The target is the late promoter transcription accessory protein from Caudoviricetes: MNNLNPFKSQNIIETDEMKGLFKELQELTTRICLQYVEDCGTTVSIDSIHRNIQASIDYDITVFKICANSALLNQPNTNLPPEERIVIAAHTAYNEIVDNGKA

The starting nanobody, numbered sequentially along its chain: QVQLQESGGGLVQAGGSLRLSCAGSGRTLSFYRMAWFRQAPGKEREFVSSINMETGSTVYRDSVKGRFTIARDNAANAVYLQMNSLKPEDTAVYYCAAAEKGNRFSYWGQGTQVTVSS

Predicted structure:
Amino acid sequence: MNNLNPFKSQNIIETDEMKGLFKELQELTTRICLQYVEDCGTTVSIDSIHRNIQASIDYDITVFKICANSALLNQPNTNLPPEERIVIAAHTAYNEIVDNGKA
Amino acid sequence: QVQLQESGGGLVQAGGSLRLSCAGSGRTLSFYRMAWFRQAPGKEREFVSSINMETGSTVYRDSVKGRFTIARDNAANAVYLQMNSLKPEDTAVYYCAAAEKGNRFSYWGQGTQVTVSS
Repeated sequence: MNNLNPFKSQNIIETDEMKGLFKELQELTTRICLQYVEDCGTTVSIDSIHRNIQASIDYDITVFKICANSALLNQPNTNLPPEERIVIAAHTAYNEIVDNGKA
Repeated sequence: QVQLQESGGGLVQAGGSLRLSCAGSGRTLSFYRMAWFRQAPGKEREFVSSINMETGSTVYRDSVKGRFTIARDNAANAVYLQMNSLKPEDTAVYYCAAAEKGNRFSYWGQGTQVTVSS
């Protein structure tokens, strides 16, 4: 079926813009995790830091997919091609994570 | 130092139920978000469910939605995961995690084993 919603499957979104948004999300999450370690000034092990980053990225990607699916389903009437609608939904989800603290 | 402690894991037959508990101990951090992750042998740790401790808003991974329910107890600084209709693929070590506002998951428990036999 060519109508499969990319945000509801475990499939990786493959467009260059999607890959860019995932990279930006991963970098933001990594920076937040590392800043927290510096702020606490504690003896946090390297393994703990990597675990926190990996889990937080998985959570942020999961929330991203949920928000993007909601954004896609709630788009106003538009005649835009499906791939452009998917990109718009993805940007909406990214901004919700960054601006509204959904992650 | 804040520590998270999970309990409630065990062995259960497919179709059965378990209730996991996680509570924070130590000093008075108010967690903004608490969550459950799980890790099966040979797989990466994956998100299962979270709850916003201020609003009660919940998130579930698709594969558990409708079967698992996360609930909070703010007075106890605790969360619970009710797991129903368990399947062998739910077998994993389940970890409790918590995040302060503006941050990501930085507090973790040691994990509790859940084993679902067919």

All structures and outcomes here are computed predictions, not measurements.

The first mutant changes asparagine 103 to glutamate in the binder's CDR3, where the asparagine rests against the target's Tyr36. Our model suggests that this enhances recognition of the target. Glu103 keeps the ring contact, and elsewhere binder Asp62 gains a salt bridge to target Lys8. The local contacts don't explain the gain, but this mutant becomes the incumbent, the design that new changes are made on and compared with.

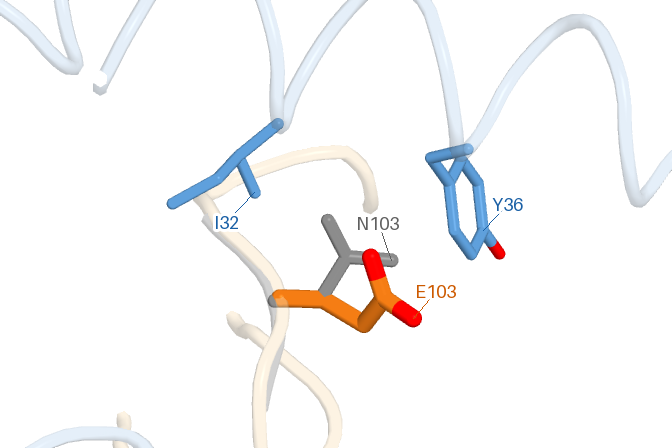
Asparagine 103 to glutamate beside target Ile32 and Tyr36, with the old side chain gray, the new one orange and target residues blue. Dashes in these pictures mark polar contacts in a single prediction; only those that persist from model to model count as bonds in the text.

Next, serine 50 to leucine in CDR2 comes with glutamate 103 to tyrosine. The serine grazes target Tyr59, and the glutamate leans on target Tyr36. Think of this pair as a large downgrade to predicted binding. No reliable bound arrangement emerges. Either larger side chain could be crowding the interface, and this mutant can't separate them.

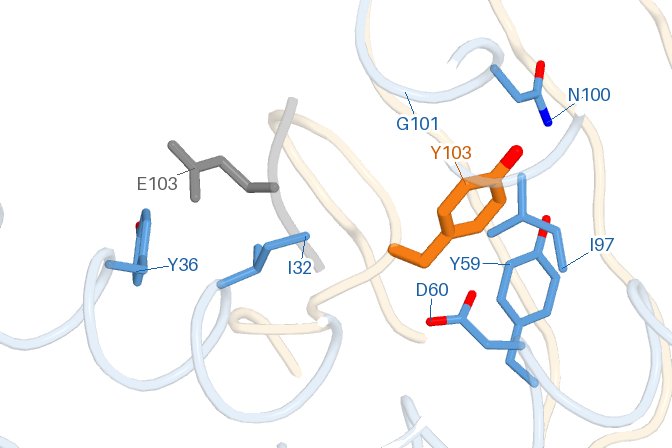
Glutamate 103 to tyrosine, overlaid on the earlier complex, with target Ile32, Tyr36 and Tyr59.

Tyrosine 32 to proline alters a CDR1 residue with no lasting target contact. Scored against the incumbent, its predicted binding is about equivalent. Proline makes no steady contact either. Binder Arg33 loses its packing against target Tyr59, and the bridge to target Lys8 goes too, which suggests that bridge is dispensable. The incumbent stays.

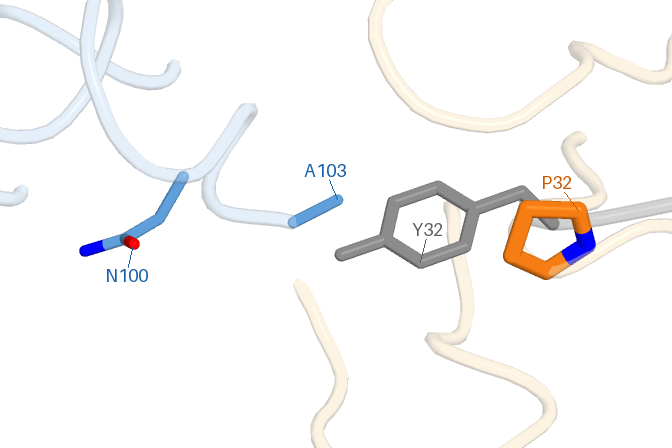
Tyrosine 32 to proline, with target Asn100 and Ala103.

Serine 106 to valine changes a CDR3 residue lying against target Tyr36. The modelled interaction loses strength against the incumbent. Valine still meets the ring, and binder Arg45 gains contacts with target Asn52 and Ala55, but Tyr36 loses its hydrogen bond to binder Glu100 and its packing with binder Glu103. Branching so close to the backbone may disturb how the loop sits around that tyrosine.

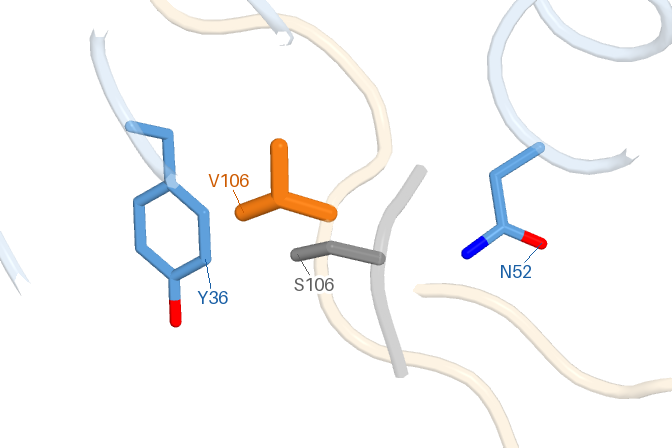
Serine 106 to valine, with target Tyr36 and Asn52.

Now combine tyrosine 32 to threonine, glycine 102 to tyrosine and serine 106 to isoleucine. In the incumbent, Tyr32 has no steady partner, Gly102 brushes target Ile32 and Gly101, and Ser106 touches target Tyr36. Binding is predicted to be impaired. Thr32 stays unengaged, Ile106 keeps the ring contact, and Tyr102 reaches target Ile32 and Tyr36 while hydrogen bonding to Asp39. However, binder Arg33 trades target Tyr59 for the backbone of target Gly101, possibly costing more than the new contacts repay.

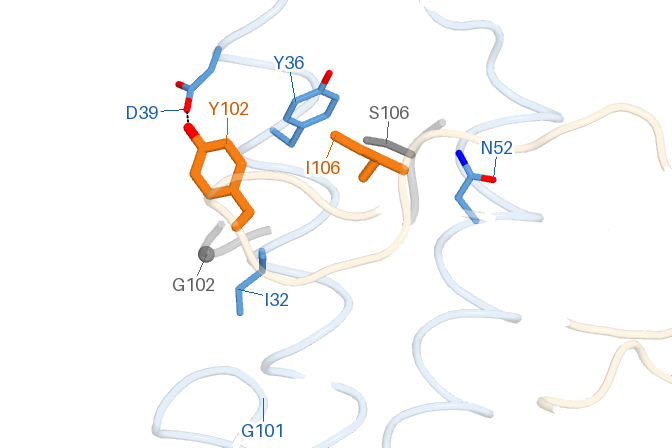
Glycine 102 to tyrosine and serine 106 to isoleucine, with target Ile32, Tyr36 and Asp39.

Arginine 104 to tyrosine replaces a CDR3 side chain that nestles among target Thr29, Ile32, Cys33 and Ser56 and forms a salt bridge with Asp60. This leaves the binder's predicted hold far looser than the incumbent's. The mutant can't be placed with confidence. A rigid, neutral ring probably can't stand in for a flexible chain ending in a positive charge.

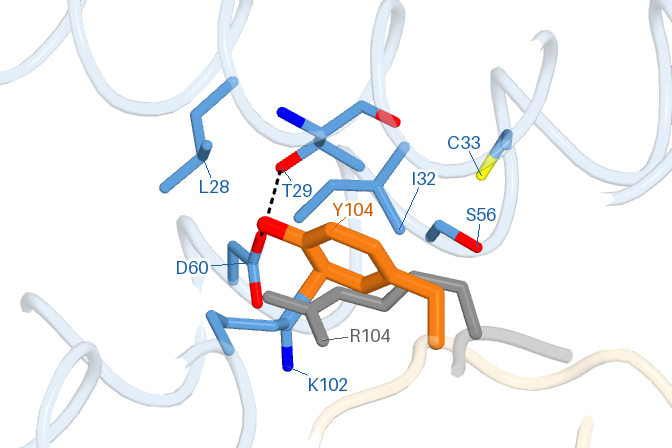
Arginine 104 to tyrosine, with target Thr29, Ile32, Cys33, Ser56 and Asp60.

Arginine 104 to threonine puts a small polar residue at the same site, in place of target Asp60's partner. Our model suggests that this severely hinders recognition. Again there is no dependable complex. Since both a large and a small replacement do badly, lost reach and charge are a likelier explanation than crowding alone.

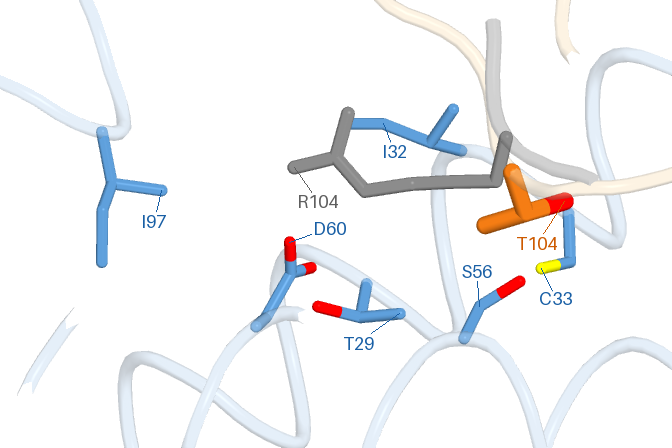
Arginine 104 to threonine, overlaid on the earlier complex, with target Thr29, Cys33 and Asp60.

Glycine 102 to threonine adds a side chain where CDR3 only skims target Ile32 and Gly101. Consider it a downgrade to expected binding. Threonine makes just glancing contact with target Asn100 and Gly101, and the bridge to target Lys8 disappears. Those contacts explain little, though the loop may benefit from glycine's backbone freedom.

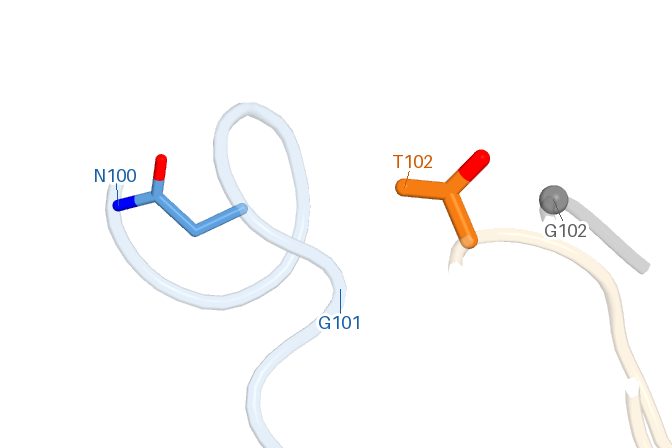
Glycine 102 to threonine, with target Asn100 and Gly101.

Three CDR3 neighbors change together: lysine 101 to tyrosine, glycine 102 to serine and glutamate 103 to tyrosine. On the target, the lysine touches Ala103, the glycine skims Ile32 and Gly101, and the glutamate meets Tyr36. Compared with the incumbent, computed binding is judged far worse. Tyr101 and Ser102 only graze the target, and the bridge to its Lys8 is lost, while Tyr103 keeps target Tyr36 and hydrogen bonds to Asp39. Losing the lysine's packing or the glycine's flexibility could outweigh that new bond.

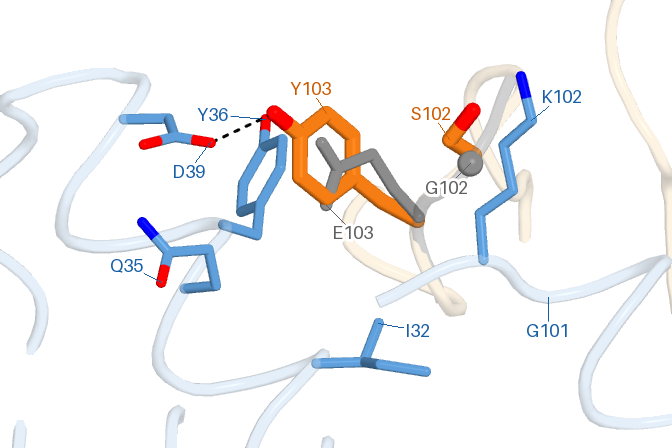
Glutamate 103 to tyrosine and glycine 102 to serine, with target Ile32, Tyr36 and Asp39.

Phenylalanine 31 to aspartate in CDR1 is paired with serine 106 to histidine. The phenylalanine has no steady target contact, while the serine sits against target Tyr36. The modelled interaction gains strength over the incumbent. His106 spans target Cys33 and Tyr36, although binder Tyr107 stops packing against that ring and the bridge to target Lys8 goes. Asp31 stays unengaged, so histidine's broader contact is a plausible cause, but it isn't tested alone. Both changes carry forward.

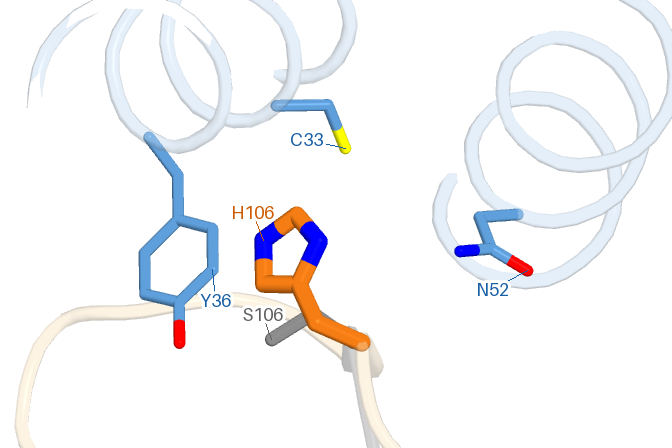
Serine 106 to histidine, with target Cys33, Tyr36 and Asn52.

The next mutant has methionine 53 to tryptophan and serine 57 to asparagine in CDR2, plus tyrosine 107 to threonine in CDR3. Met53 has no regular partner, Ser57 brushes target Ala103, and Tyr107 hydrogen bonds to target Tyr36. Predicted binding is improved. Yet none of the new residues touches the target steadily. In the framework, Trp108 shifts its packing from target Asn52 to Arg51, and binder Arg45 loses a backbone hydrogen bond to target Gln54. The contacts don't account for the gain, but all three changes join the incumbent.

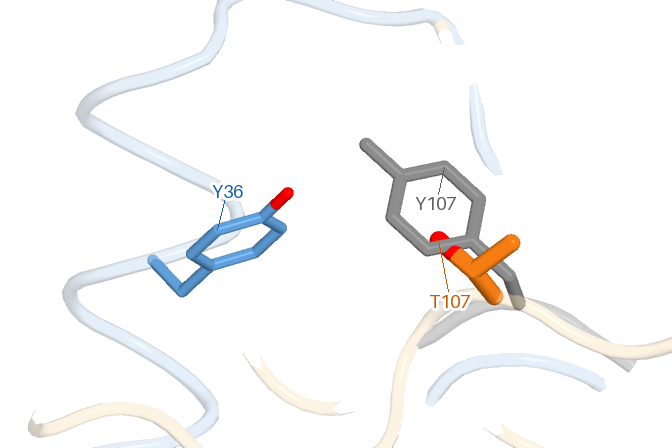
Tyrosine 107 to threonine, with target Tyr36.

Glutamate 100 to glutamine accompanies arginine 104 to isoleucine. By now the glutamate only grazes target Tyr36, while the arginine still pairs with target Asp60. The changes leave the computed hold looser than the incumbent's. The binder shifts, Gln100 has no steady contact, and Ile104 settles against target Ile32, Cys33, Tyr36, Asn52 and Ser56. Binder Arg33 also lets go of target Tyr59. Hydrophobic packing apparently doesn't make up for the missing salt bridge, though the glutamine may contribute.

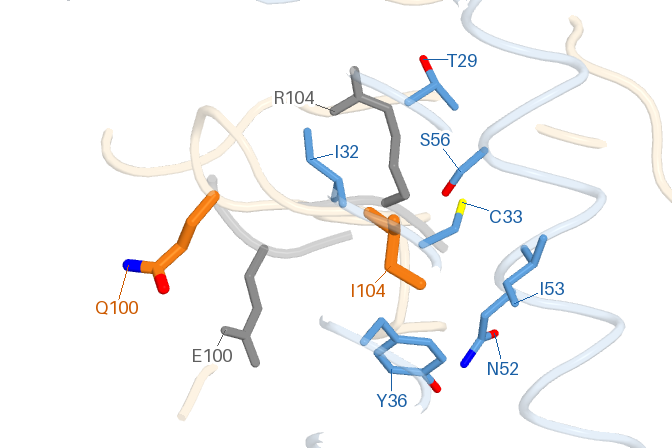
Arginine 104 to isoleucine and glutamate 100 to glutamine, with target Ile32, Cys33, Tyr36 and Ser56.

Glycine 102 to aspartate comes with arginine 104 to valine. The glycine lightly touches target Ile32 and Asn100 through Lys102, and the arginine fills its site beside target Asp60. Our model suggests that the pair greatly hinders recognition. No convincing complex forms. Removing a positive charge and adding a negative one plausibly suits this acidic spot poorly.

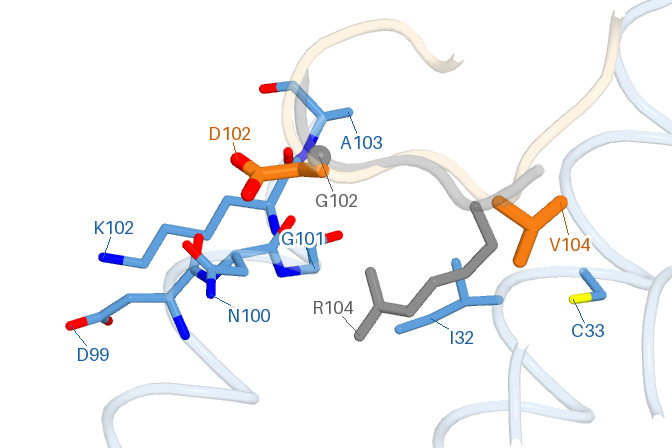
Arginine 104 to valine and glycine 102 to aspartate, overlaid on the earlier complex, with target Ile32, Cys33 and Gly101.

Serine 50 to leucine now appears alone, at the CDR2 position that just reaches target Tyr59. Think of it as a major downgrade to modelled binding. The binder has no trustworthy placement, so leucine could have been enough to sink the earlier double mutant. Serine's faint contact probably marks a tight space with little room to grow.

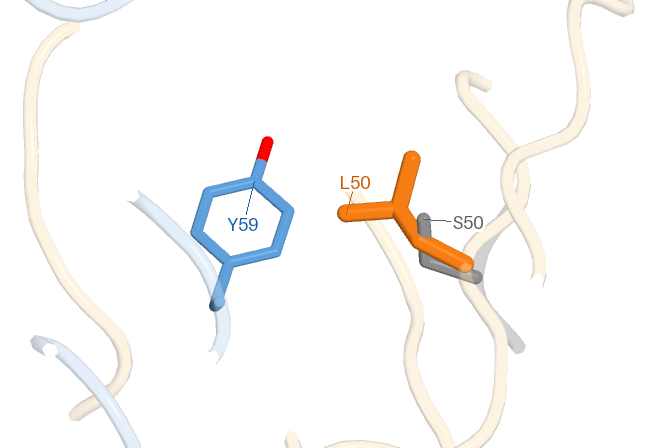
Serine 50 to leucine, with target Tyr59.

Another mutant combines arginine 33 to isoleucine in CDR1, glutamate 103 to tyrosine and histidine 106 to phenylalanine. The arginine lies against target Tyr59 and hydrogen bonds to it, while the other two share target Tyr36, with the histidine also reaching Cys33. Set against the incumbent, predicted binding is judged far worse. Ile33 scarcely reaches Tyr59, Tyr103 adds target Gln35 and Asp39, and Phe106 moves to target Asn52 and Ser56. Binder Arg104 loses target Cys33, and binder Phe105 loses its backbone hydrogen bond to target Ser56. Both the weakened Tyr59 contact and the rearranged CDR3 may be responsible.

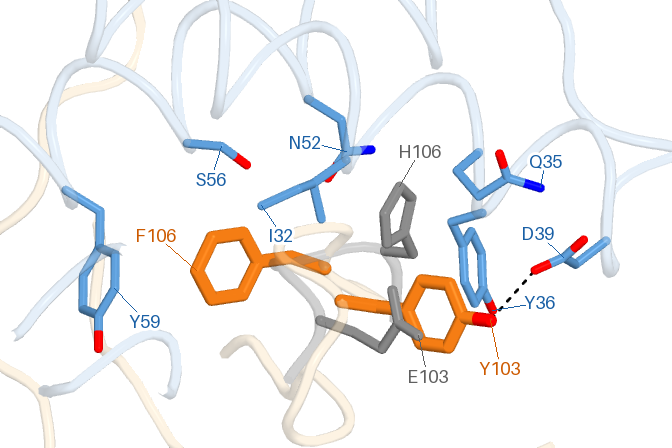
Glutamate 103 to tyrosine and histidine 106 to phenylalanine, with target Tyr36, Asp39, Asn52 and Ser56.

Phenylalanine 105 to proline changes a CDR3 residue whose ring meets target Tyr59 and whose backbone hydrogen bonds to target Ser56. It leaves the expected hold much looser than the incumbent's. No bound structure is predicted reliably. Proline removes the aromatic ring and the backbone NH and restricts the loop's shape, any of which could matter.

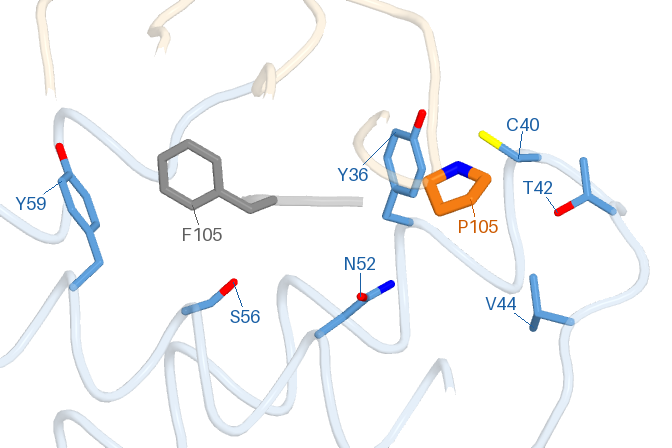
Phenylalanine 105 to proline, overlaid on the earlier complex, with target Tyr36, Ser56 and Tyr59.

Serine 50 to tryptophan is combined with glutamate 103 to isoleucine and histidine 106 to leucine. On the target, the serine skims Tyr59, the glutamate touches Tyr36, and the histidine covers Cys33 and Tyr36. Computed binding is severely impaired. There is no credible complex to inspect. Tryptophan likely overfills a space that already seems too small for leucine, although the CDR3 changes may add to the damage.

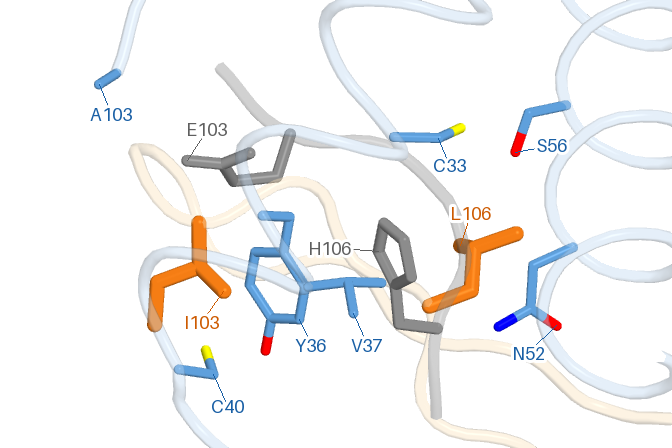
Histidine 106 to leucine and glutamate 103 to isoleucine, overlaid on the earlier complex, with target Cys33 and Tyr36.

The best design overall is the remaining incumbent: QVQLQESGGGLVQAGGSLRLSCAGSGRTLSDYRMAWFRQAPGKEREFVSSINWETGNTVYRDSVKGRFTIARDNAANAVYLQMNSLKPEDTAVYYCAAAEKGERFHTWGQGTQVTVSS

It carries phenylalanine 31 to aspartate, methionine 53 to tryptophan, serine 57 to asparagine, asparagine 103 to glutamate, serine 106 to histidine and tyrosine 107 to threonine. Its interface is modelled with confidence, and its predicted binding is far better than the starting nanobody's.

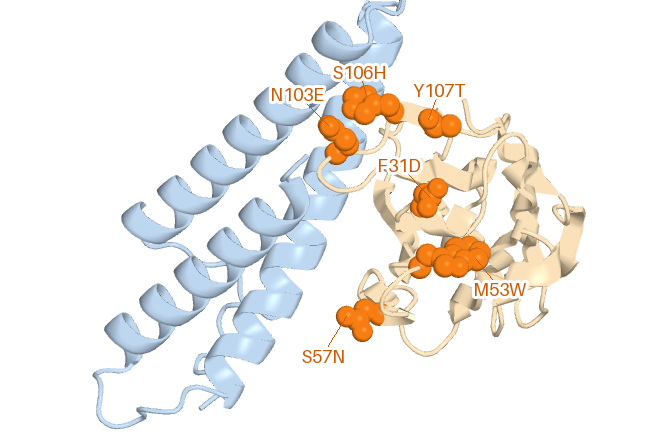
The whole final complex, with the target pale blue, the binder pale orange and side chains that differ from the start as orange spheres.

Against this mostly helical site, the predictions favor a CDR3 built around Arg104, long enough to lie along target Thr29, Ile32, Cys33 and Ser56 and charged to pair with Asp60. Around it they favor a flexible Gly102, Glu103 against target Tyr36, and His106 spanning target Cys33 and Tyr36. Binder Phe105 and Arg33 should hold target Tyr59, with a small serine nearby at binder position 50. The framework contributes too, though it was never varied: Phe37 and Trp108 cover target Ala55, Phe47 meets target Asp58, Tyr59 and Thr62, and binder Arg61 forms a salt bridge with Asp58.

The predictions disfavor replacing binder Arg104, bulk at 50, proline at 105, and side chains that branch next to the backbone at 102 or 106. Extra contacts are no guarantee either, since every mutant that reaches target Asp39 with a new tyrosine, always alongside other changes, is predicted to bind worse.